# Editing a nanobody against a PilT domain protein

The target is a PilT domain protein from Nonlabens, and the sequence shown may be one domain of it. The site is mostly helical, mixing hydrophobic side chains with polar and charged ones.

Target sequence: MKLFIDANILIDILTERKPFYNSATAFVTFCLENNYEMVTNTLCISNTYYLGQQIIRNQNITKKKIESINSFCKVEDMTQNQLDTSFQSGFVDFEDALHNACAIENQCTHIITRDKKGFKKSYLKVLTPTLFLTQYDS

Starting nanobody: QVQLQESGGGLVQAGGSLRLSCAASGSIDSIYVVTWYRQAPGKQREWVATMFPDLSTKYASSVEGRFTLSRDNAKNTVYLQMNSLKPEDTAVYYCNLVYRGVNYWGQGTQVTVSS

Modelled complex:
């Protein structure tokens, strides 16, 4: 099972943002226990750093937290093919279209996000960390 | 490439102790997740314990309080201290290392606990 992790999940982990931190970290732990692959992209990492830095206000700490995320989450490239796919996707949010195209290109089966509405047009299974755990950790 | 070498398995009487080692070599820094799994003959692989890069740990309920993870970052080696061993702990123990989202596996080390 291969799961695309949206930036808002990574931000929740990096900033320890309540109430979402507990479900996000429980989700990551469950994936490690079951050897599920976690994937994100360089755009998600950039957004996570930008927003995380605004809260943490320490570049060294923020970078170390990004490195910790990268230990369990593979960071994939943004590509021209993903951009081309995104123009034809019909997504309202173009950034979400890019993430969806990246997930498809990398053979992900799920997108894990707190913004399910942004991925409404995705053919992949779009779940929050809590909904994923409810469905698979029963 | 990353290579893992597991060691420290063996035969021990119930109530005894063993320390397993998982040494990582190759192109790797100390920012990885380490997980131990075990598999008894004819059974599914079971999760045992996980250590994150920040040294936080989680344990399966069956081993919590008896098993302890530790790490030597200078040697890129993770240890599983197994105390109060029971016959049901008998299995092949596998070290899994996740580095930049890629899984690496050792070949396993046998632990046998006699009654």
């Amino acid at each position: 099972m291969k799961l695309f992790i949206d930036a808002n999940i990574l931000i929740d982990i990096l900033t320890e943002r309540k109430p979402f931190y507990n479900s996000a970290t429980a989700f990551v732990t469950f994936c490690l226990e079951n050897n599920y692959e976690m994937v994100t992209n360089t755009l998600c990492i950039s957004n996570t750093y930008y927003l995380g830095q605004q809260i943490i206000r320490n570049q060294n700490i923020t970078k170390k937290k990004i490195e910790s995320i990268n230990s369990f989450c593979k960071v994939e490239d943004m590509t021209q093919n993903q951009l081309d796919t995104s123009f034809q996707s019909g997504f309202v949010d173009f950034e979400d279209a890019l993430h969806n195209a990246c997930a498809i290109e990398n053979q992900c089966t799920h997108i894990i996000t707190r913004d399910k509405k942004g991925f409404k047009k995705s053919y992949l299974k779009v779940l929050t960390p809590t909904l994923f755990l409810t469905q698979y950790d029963s | 490439q990353v290579q893992l070498q597991e060691s420290g398995g063996g035969l021990v009487q119930a109530g005894g102790s063993l320390r397993l080692s998982c040494a990582a070599s190759g192109s790797i820094d100390s920012i990885y997740v380490v997980t131990w799994y075990r598999q008894a003959p004819g059974k599914q692989r079971e999760w045992v314990a996980t250590m994150f890069p920040d040294l936080s740990t989680k344990y399966a309920s069956s081993v919590e309080g008896r098993f302890t993870l530790s790490r030597d970052n200078a040697k890129n080696t993770v240890y599983l201290q197994m105390n109060s061993l029971k016959p049901e702990d008998t299995a092949v123990y596998y070290c899994n290392l996740v580095y930049r989202g890629v899984n690496y596996w050792g070949q396993g080390t046998q632990v046998t606990v006699s009654s």

All structures and binding outcomes here are computed predictions, and none comes from an experiment. Numbering runs sequentially along each chain, without an antibody scheme.

Every edit is in the nanobody. Each variant is built from and compared with the baseline, the best design so far, which is initially the starting nanobody.

## P to T at position 53, Y to G at position 99

P53 in CDR2 grazes target S68 and S71, and Y99 in CDR3 also brushes S71. What are threonine and glycine here likely to do to binding?

They likely diminish it greatly, and both are dropped. The variant cannot be placed reliably on the target. Losing a rigid proline and adding a flexible glycine may loosen both loops.

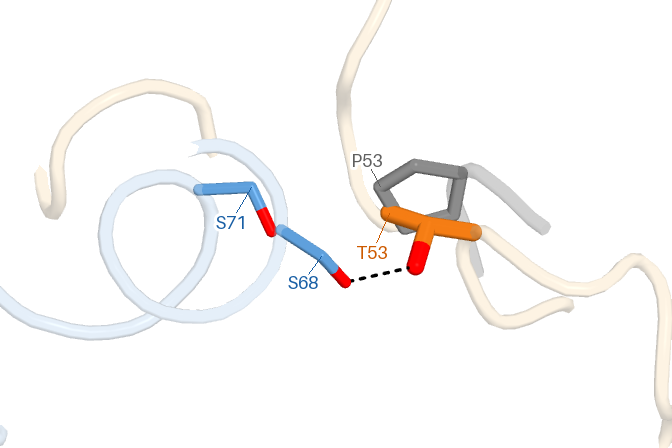
P to T at position 53 is shown with the old side chain in gray, the new one in orange and target S68 and S71 in blue. Each close-up shows one of several predicted models, with close polar atoms joined by dashes; a bond that most other predictions lack is treated as absent in the text.

## Y to H at position 32

Y32 in CDR1 makes only glancing contact with target S71. How would you characterise the predicted outcome with histidine?

Predicted binding is impaired, so Y32 stays. H32 brushes the same serine, and the contacts do not explain the loss.

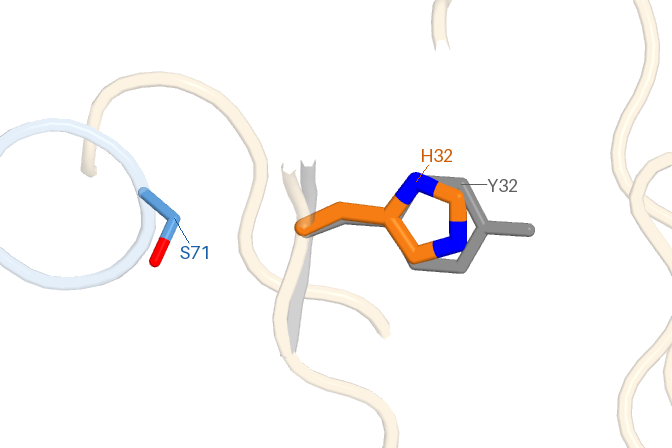
Y to H at position 32 is shown beside target S71.

## K to P at position 58

K58 in CDR2 rests against target T29. Is a proline variant predicted to bind more strongly?

No, it is predicted to bind far more weakly and is discarded. No dependable binding arrangement emerges. Proline lacks both lysine's reach and a backbone NH, so it may remove the contact and distort the chain.

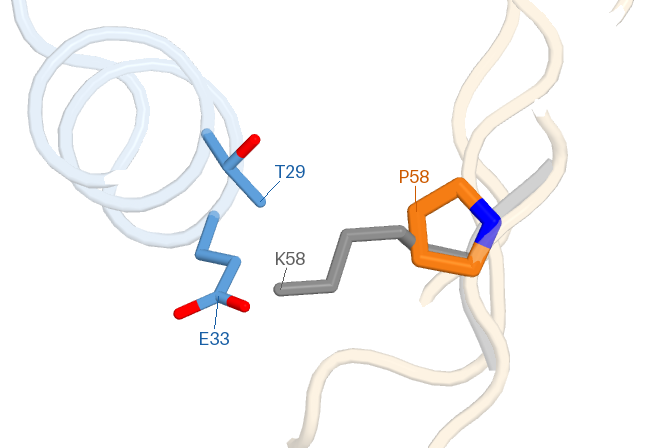
K to P at position 58 is shown with target T29 and E33.

## Y to K at position 32, G to F at position 101

Y32 brushes target S71, while G101 in CDR3 forms a backbone-to-backbone hydrogen bond with it. What would you expect lysine and phenylalanine to do to binding, if anything?

They probably weaken it sharply, and the baseline stands. The variant's placement is uncertain. A large ring may not fit where the backbones meet, but the lysine could also be responsible.

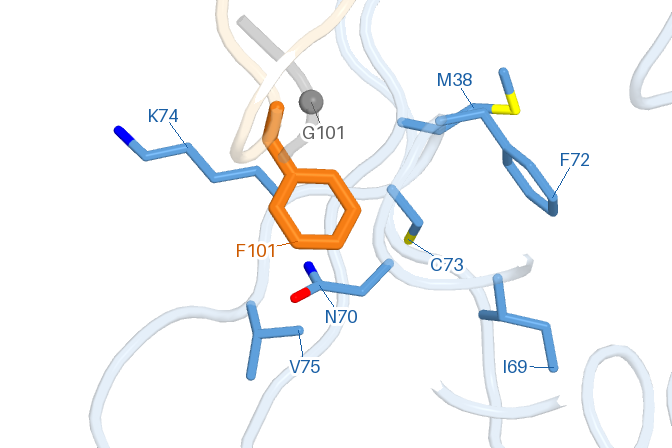
G to F at position 101 is laid onto the earlier pose near target I69, N70, F72 and K74.

## N to D at position 103

N103 in CDR3 hydrogen-bonds to target N35. What is aspartate likely to do to binding?

It likely diminishes it greatly, so N103 remains. The model finds no convincing fit. Aspartate has a similar shape, but its negative charge and inability to donate a side-chain hydrogen bond may suit this spot poorly.

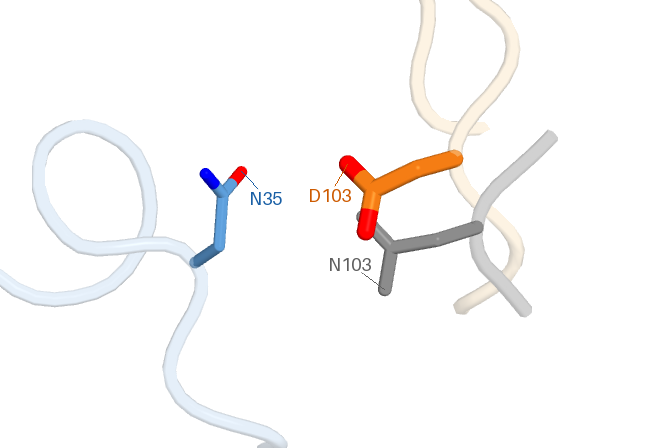
N to D at position 103 is shown beside target N35.

## P to T at position 53

P53, lightly touching target S68 and S71, now changes alone. How would you characterise the predicted outcome?

Predicted binding is impaired, and proline stays. Again there is no reliable placement, perhaps because proline helps shape CDR2. The loss is smaller than when glycine also replaces Y99, suggesting that the glycine does additional harm.

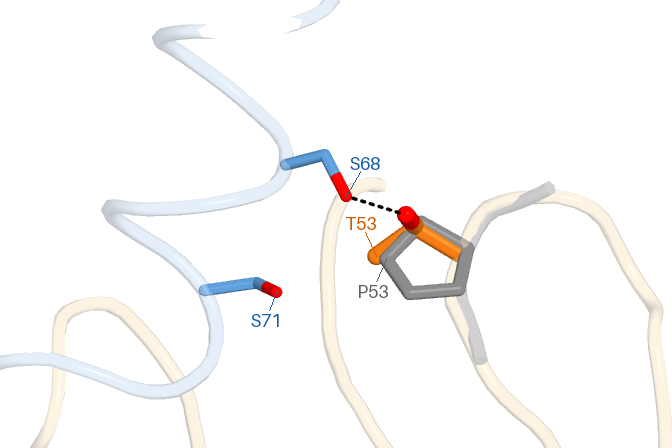
P to T at position 53 is shown with target S68 and S71.

## K to L at position 58, Y to T at position 99

K58 lies against target T29, and Y99 just reaches target S71. Is the variant with leucine and threonine predicted to bind more strongly?

No, predicted binding is far weaker, and neither edit is kept. The model cannot settle on an orientation. Lysine's length or charge may matter, as may tyrosine's support of CDR3, but their effects cannot be separated here.

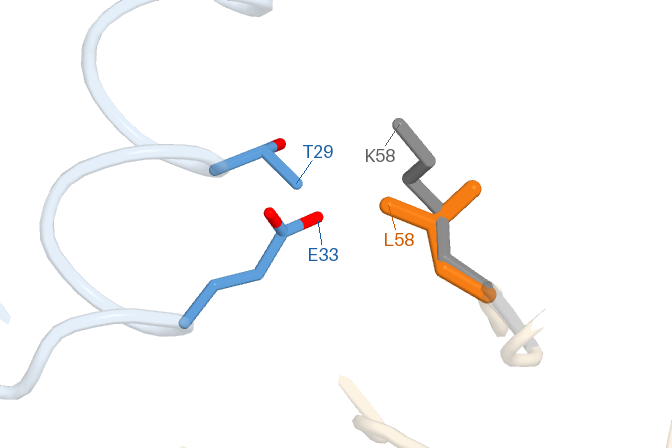
K to L at position 58 is laid onto the earlier pose beside target T29 and E33.

## S to F at position 56

S56 in CDR2 has no consistent contact with the target. What would you expect phenylalanine to do to binding, if anything?

It probably strengthens it, and this variant becomes the baseline. F56 packs against target I13, T25 and V28, plausibly burying nonpolar surface that serine cannot cover.

The nanobody shifts, bringing its W47 against target T29 and its F52 against target V28 and T29. Framework Y37 loses its hydrogen bond to the target L32 backbone, and framework W105 leaves target N35.

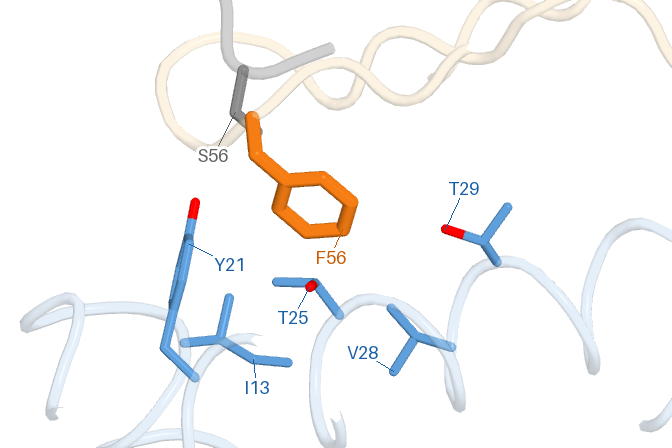
S to F at position 56 is shown in the new pose with target I13, Y21, T25, V28 and T29.

## F to Y at position 56

F56 sits against target I13, T25 and V28. What is tyrosine, which adds a hydroxyl, likely to do to binding?

It likely diminishes it greatly, so F56 stays. Y56 contacts target Y21 and T25 but leaves I13 and V28. Elsewhere, contacts are traded: binder V33 loses target L32, for example, while binder V98 gains it. The hydroxyl may be costly to bury on this hydrophobic patch, displacing the ring.

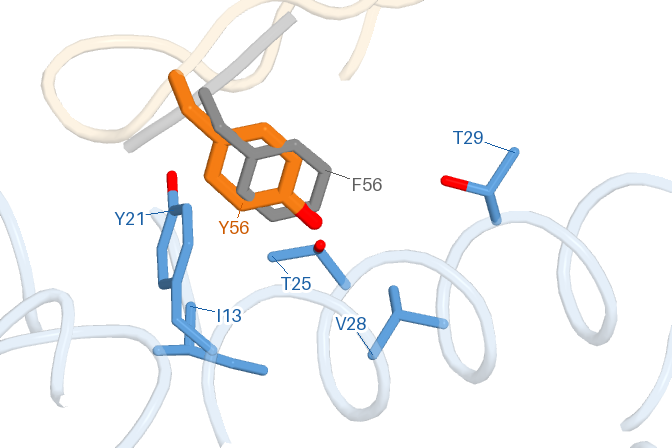
F to Y at position 56 is shown with target I13, Y21, T25, V28 and T29.

## I to N at position 31

I31 in CDR1 leans on target E67. How would you characterise the predicted outcome with asparagine?

Predicted binding is improved, and N31 joins F56 in the baseline. N31 hydrogen-bonds to target E67, and an amide plausibly suits that carboxylate better than a hydrocarbon does.

The pose adjusts too. Binder W47 meets target L32, binder F52 meets target S68, and a backbone hydrogen bond links binder S61 with target E33. Some packing by binder V33 and F52 is lost.

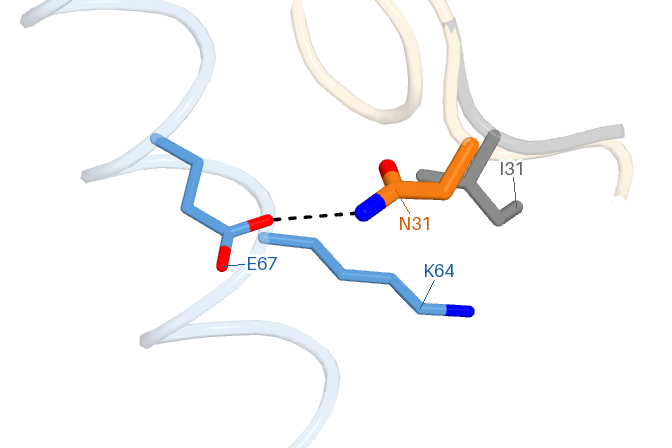
I to N at position 31 is shown in the new pose with target K64 and E67.

## F to S at position 52, P to M at position 53

In CDR2, F52 packs against target L32, S68 and F72, while P53 now has a backbone hydrogen bond to target S68. Is the variant with serine and methionine predicted to bind more strongly?

No, it is predicted to bind far more weakly and is set aside. M53 keeps the hydrogen bond, but S52 only skims target S68 and F72. Lost aromatic packing is a plausible cause, although removing proline may contribute.

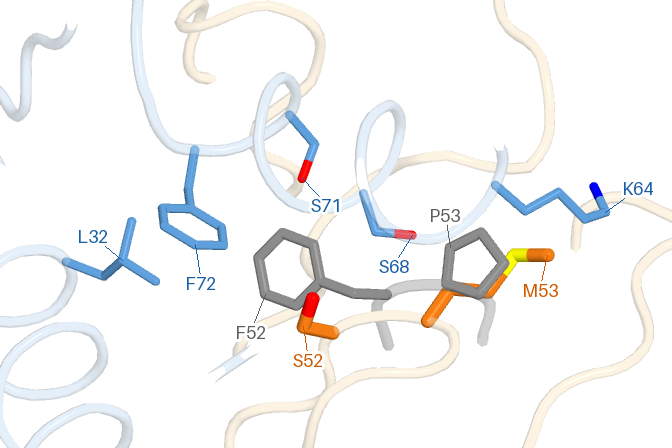
F to S at position 52 and P to M at position 53 are shown with target L32, K64, S68, S71 and F72.

## F to W at position 52, F to Y at position 56

F52 contacts target L32, S68 and F72, and F56 contacts target I13 and T25. What would you expect tryptophan and tyrosine to do to binding, if anything?

They probably weaken it greatly, so both phenylalanines stay. In a shifted pose, W52 meets target I13, V28 and F72, while Y56 touches target T25 and hydrogen-bonds to T29. Binder positions 55 and 56 both lose target I13. The larger tryptophan may displace its neighbours, but tyrosine alone could account for the loss.

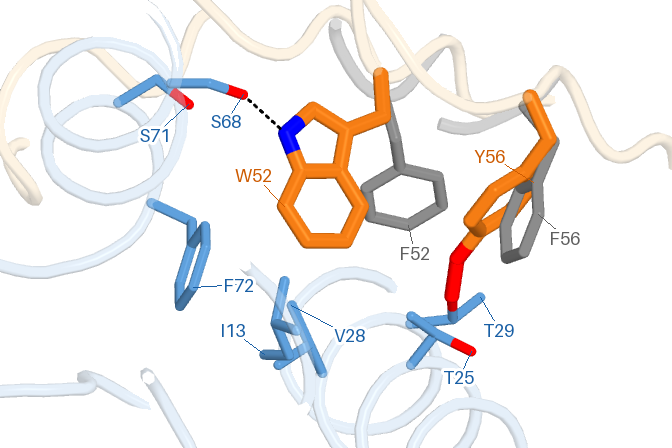
F to W at position 52 and F to Y at position 56 are shown in the new pose near target I13, T25, V28, T29 and F72.

## L to G at position 55, F to S at position 56

L55 in CDR2 lies among target I13, K65, S68 and F72, and F56 touches target I13 and T25. What are glycine and serine likely to do to binding?

They likely diminish it greatly, and the baseline is unchanged. Neither new residue holds a consistent contact, and the nanobody adopts a different pose. Together, the edits seem to remove a hydrophobic anchor.

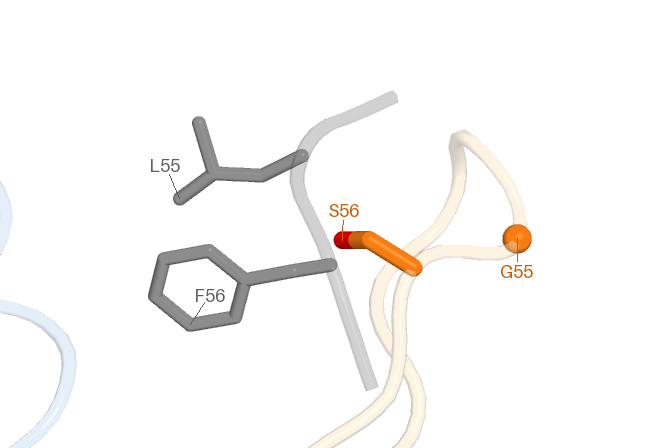
L to G at position 55 and F to S at position 56 are shown in the new pose, with no target residue close enough to draw.

## F to Y at position 56, with N31 present

In this baseline, F56 rests on target I13 and T25. How would you characterise the predicted outcome of tyrosine in this setting?

Predicted binding is severely impaired, and F56 is retained. The pose shifts, and Y56 keeps touching target T25 while hydrogen-bonding to its backbone and to target T29. The ring again leaves target I13, suggesting that the new polar bonds do not repay the disturbed hydrophobic packing.

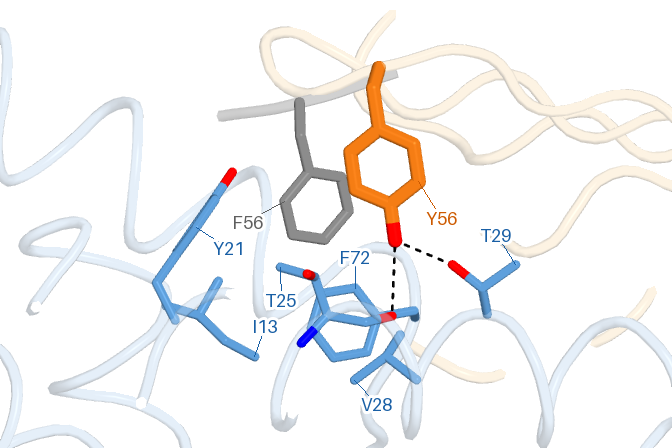
F to Y at position 56 is shown with target I13, Y21, T25, V28, T29 and F72.

## L to F at position 55

L55 touches target I13, K65, S68 and F72. Is a phenylalanine variant predicted to bind more strongly?

No, predicted binding is far weaker, so leucine stays. F55 gains target L14 and Y21 but loses F72. As the nanobody moves, its N31 loses the hydrogen bond to target E67, and its W47 and F52 leave target L32. The extra bulk may lever the rest of the interface out of position.

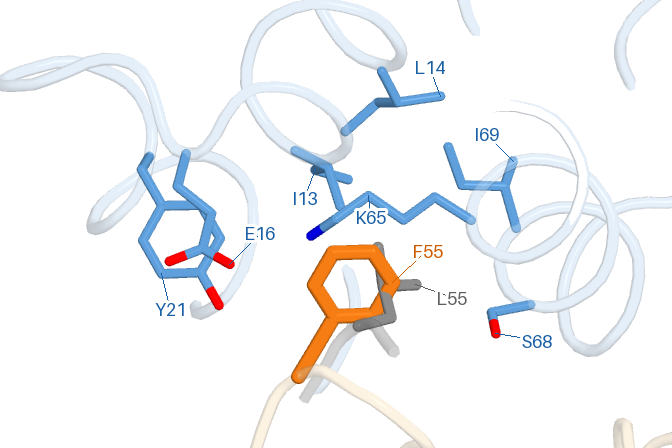
L to F at position 55 is shown near target I13, L14, Y21, K65 and S68.

## V to T at position 33, V to L at position 98

V33 in CDR1 grazes target S71, and V98 in CDR3 has no lasting target contact. What would you expect threonine and leucine to do to binding, if anything?

They probably strengthen it, and both enter the baseline. T33 makes backbone and side-chain hydrogen bonds to target S71, while L98 reaches target F72. The pose shifts, restoring the bond from binder Y37 to the target L32 backbone, though binder W47 leaves that leucine.

Threonine offers a hydroxyl to a serine with little change in size, and leucine extends toward an aromatic ring. Either edit, or both, could explain the gain.

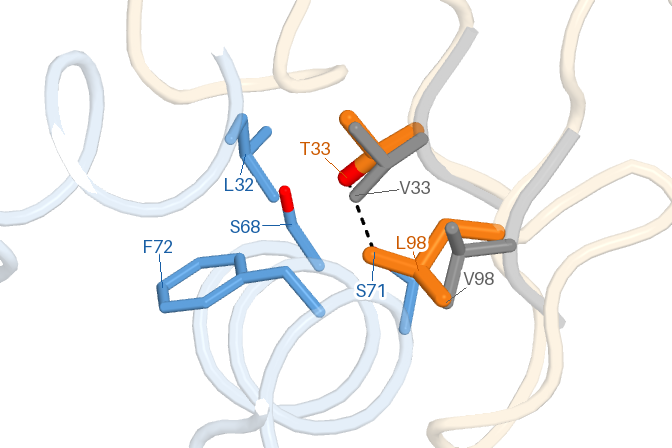
V to T at position 33 and V to L at position 98 are shown in the new pose with target L32, S68, S71 and F72.

## What this target wants from a binder

The best design overall carries N31, T33, F56 and L98. It is predicted to bind far better than the starting nanobody, with a confidently modelled interface.

Final nanobody: QVQLQESGGGLVQAGGSLRLSCAASGSIDSNYTVTWYRQAPGKQREWVATMFPDLFTKYASSVEGRFTLSRDNAKNTVYLQMNSLKPEDTAVYYCNLLYRGVNYWGQGTQVTVSS

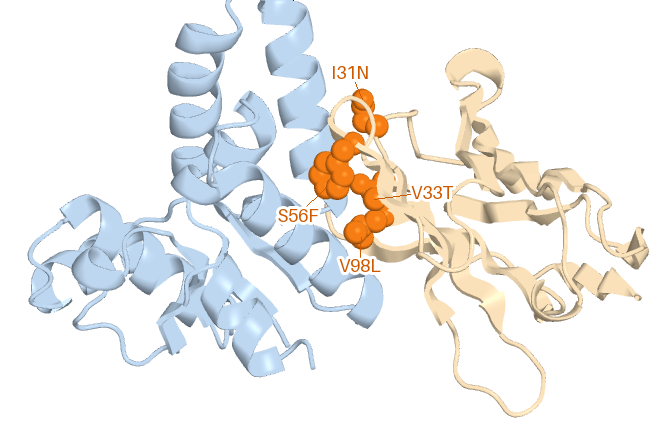
The final complex shows the target in pale blue and the binder in pale orange, with side chains that differ from the start as orange spheres.

The predictions favor a closely fitted hydrophobic group in CDR2. F52 covers target V28, L32 and F72, while L55 lies against target I13, K65 and S68. Phenylalanine is preferred at position 56, although in the final pose it packs only against target T25. From CDR3, L98 adds contact with target F72.

Around this group, they favor small polar partners: N31 for target E67 and T33 for target S71, with T33 tested only alongside L98. Backbone hydrogen bonds tie binder P53 and D54 to target S68 and K65 respectively, and binder R100 and G101 to target S71. Framework Y37 and W47, together with binder K58, hold the target helix around T29, L32 and E33.

The predictions also favor keeping binder Y32, P53, K58 and N103 and, on the weaker evidence of paired edits, F52, Y99 and G101. They disfavor tyrosine at position 56, phenylalanine at position 55 and stripping CDR2 of its hydrophobic side chains. An added contact appears to help only when the rest of the interface can accommodate it.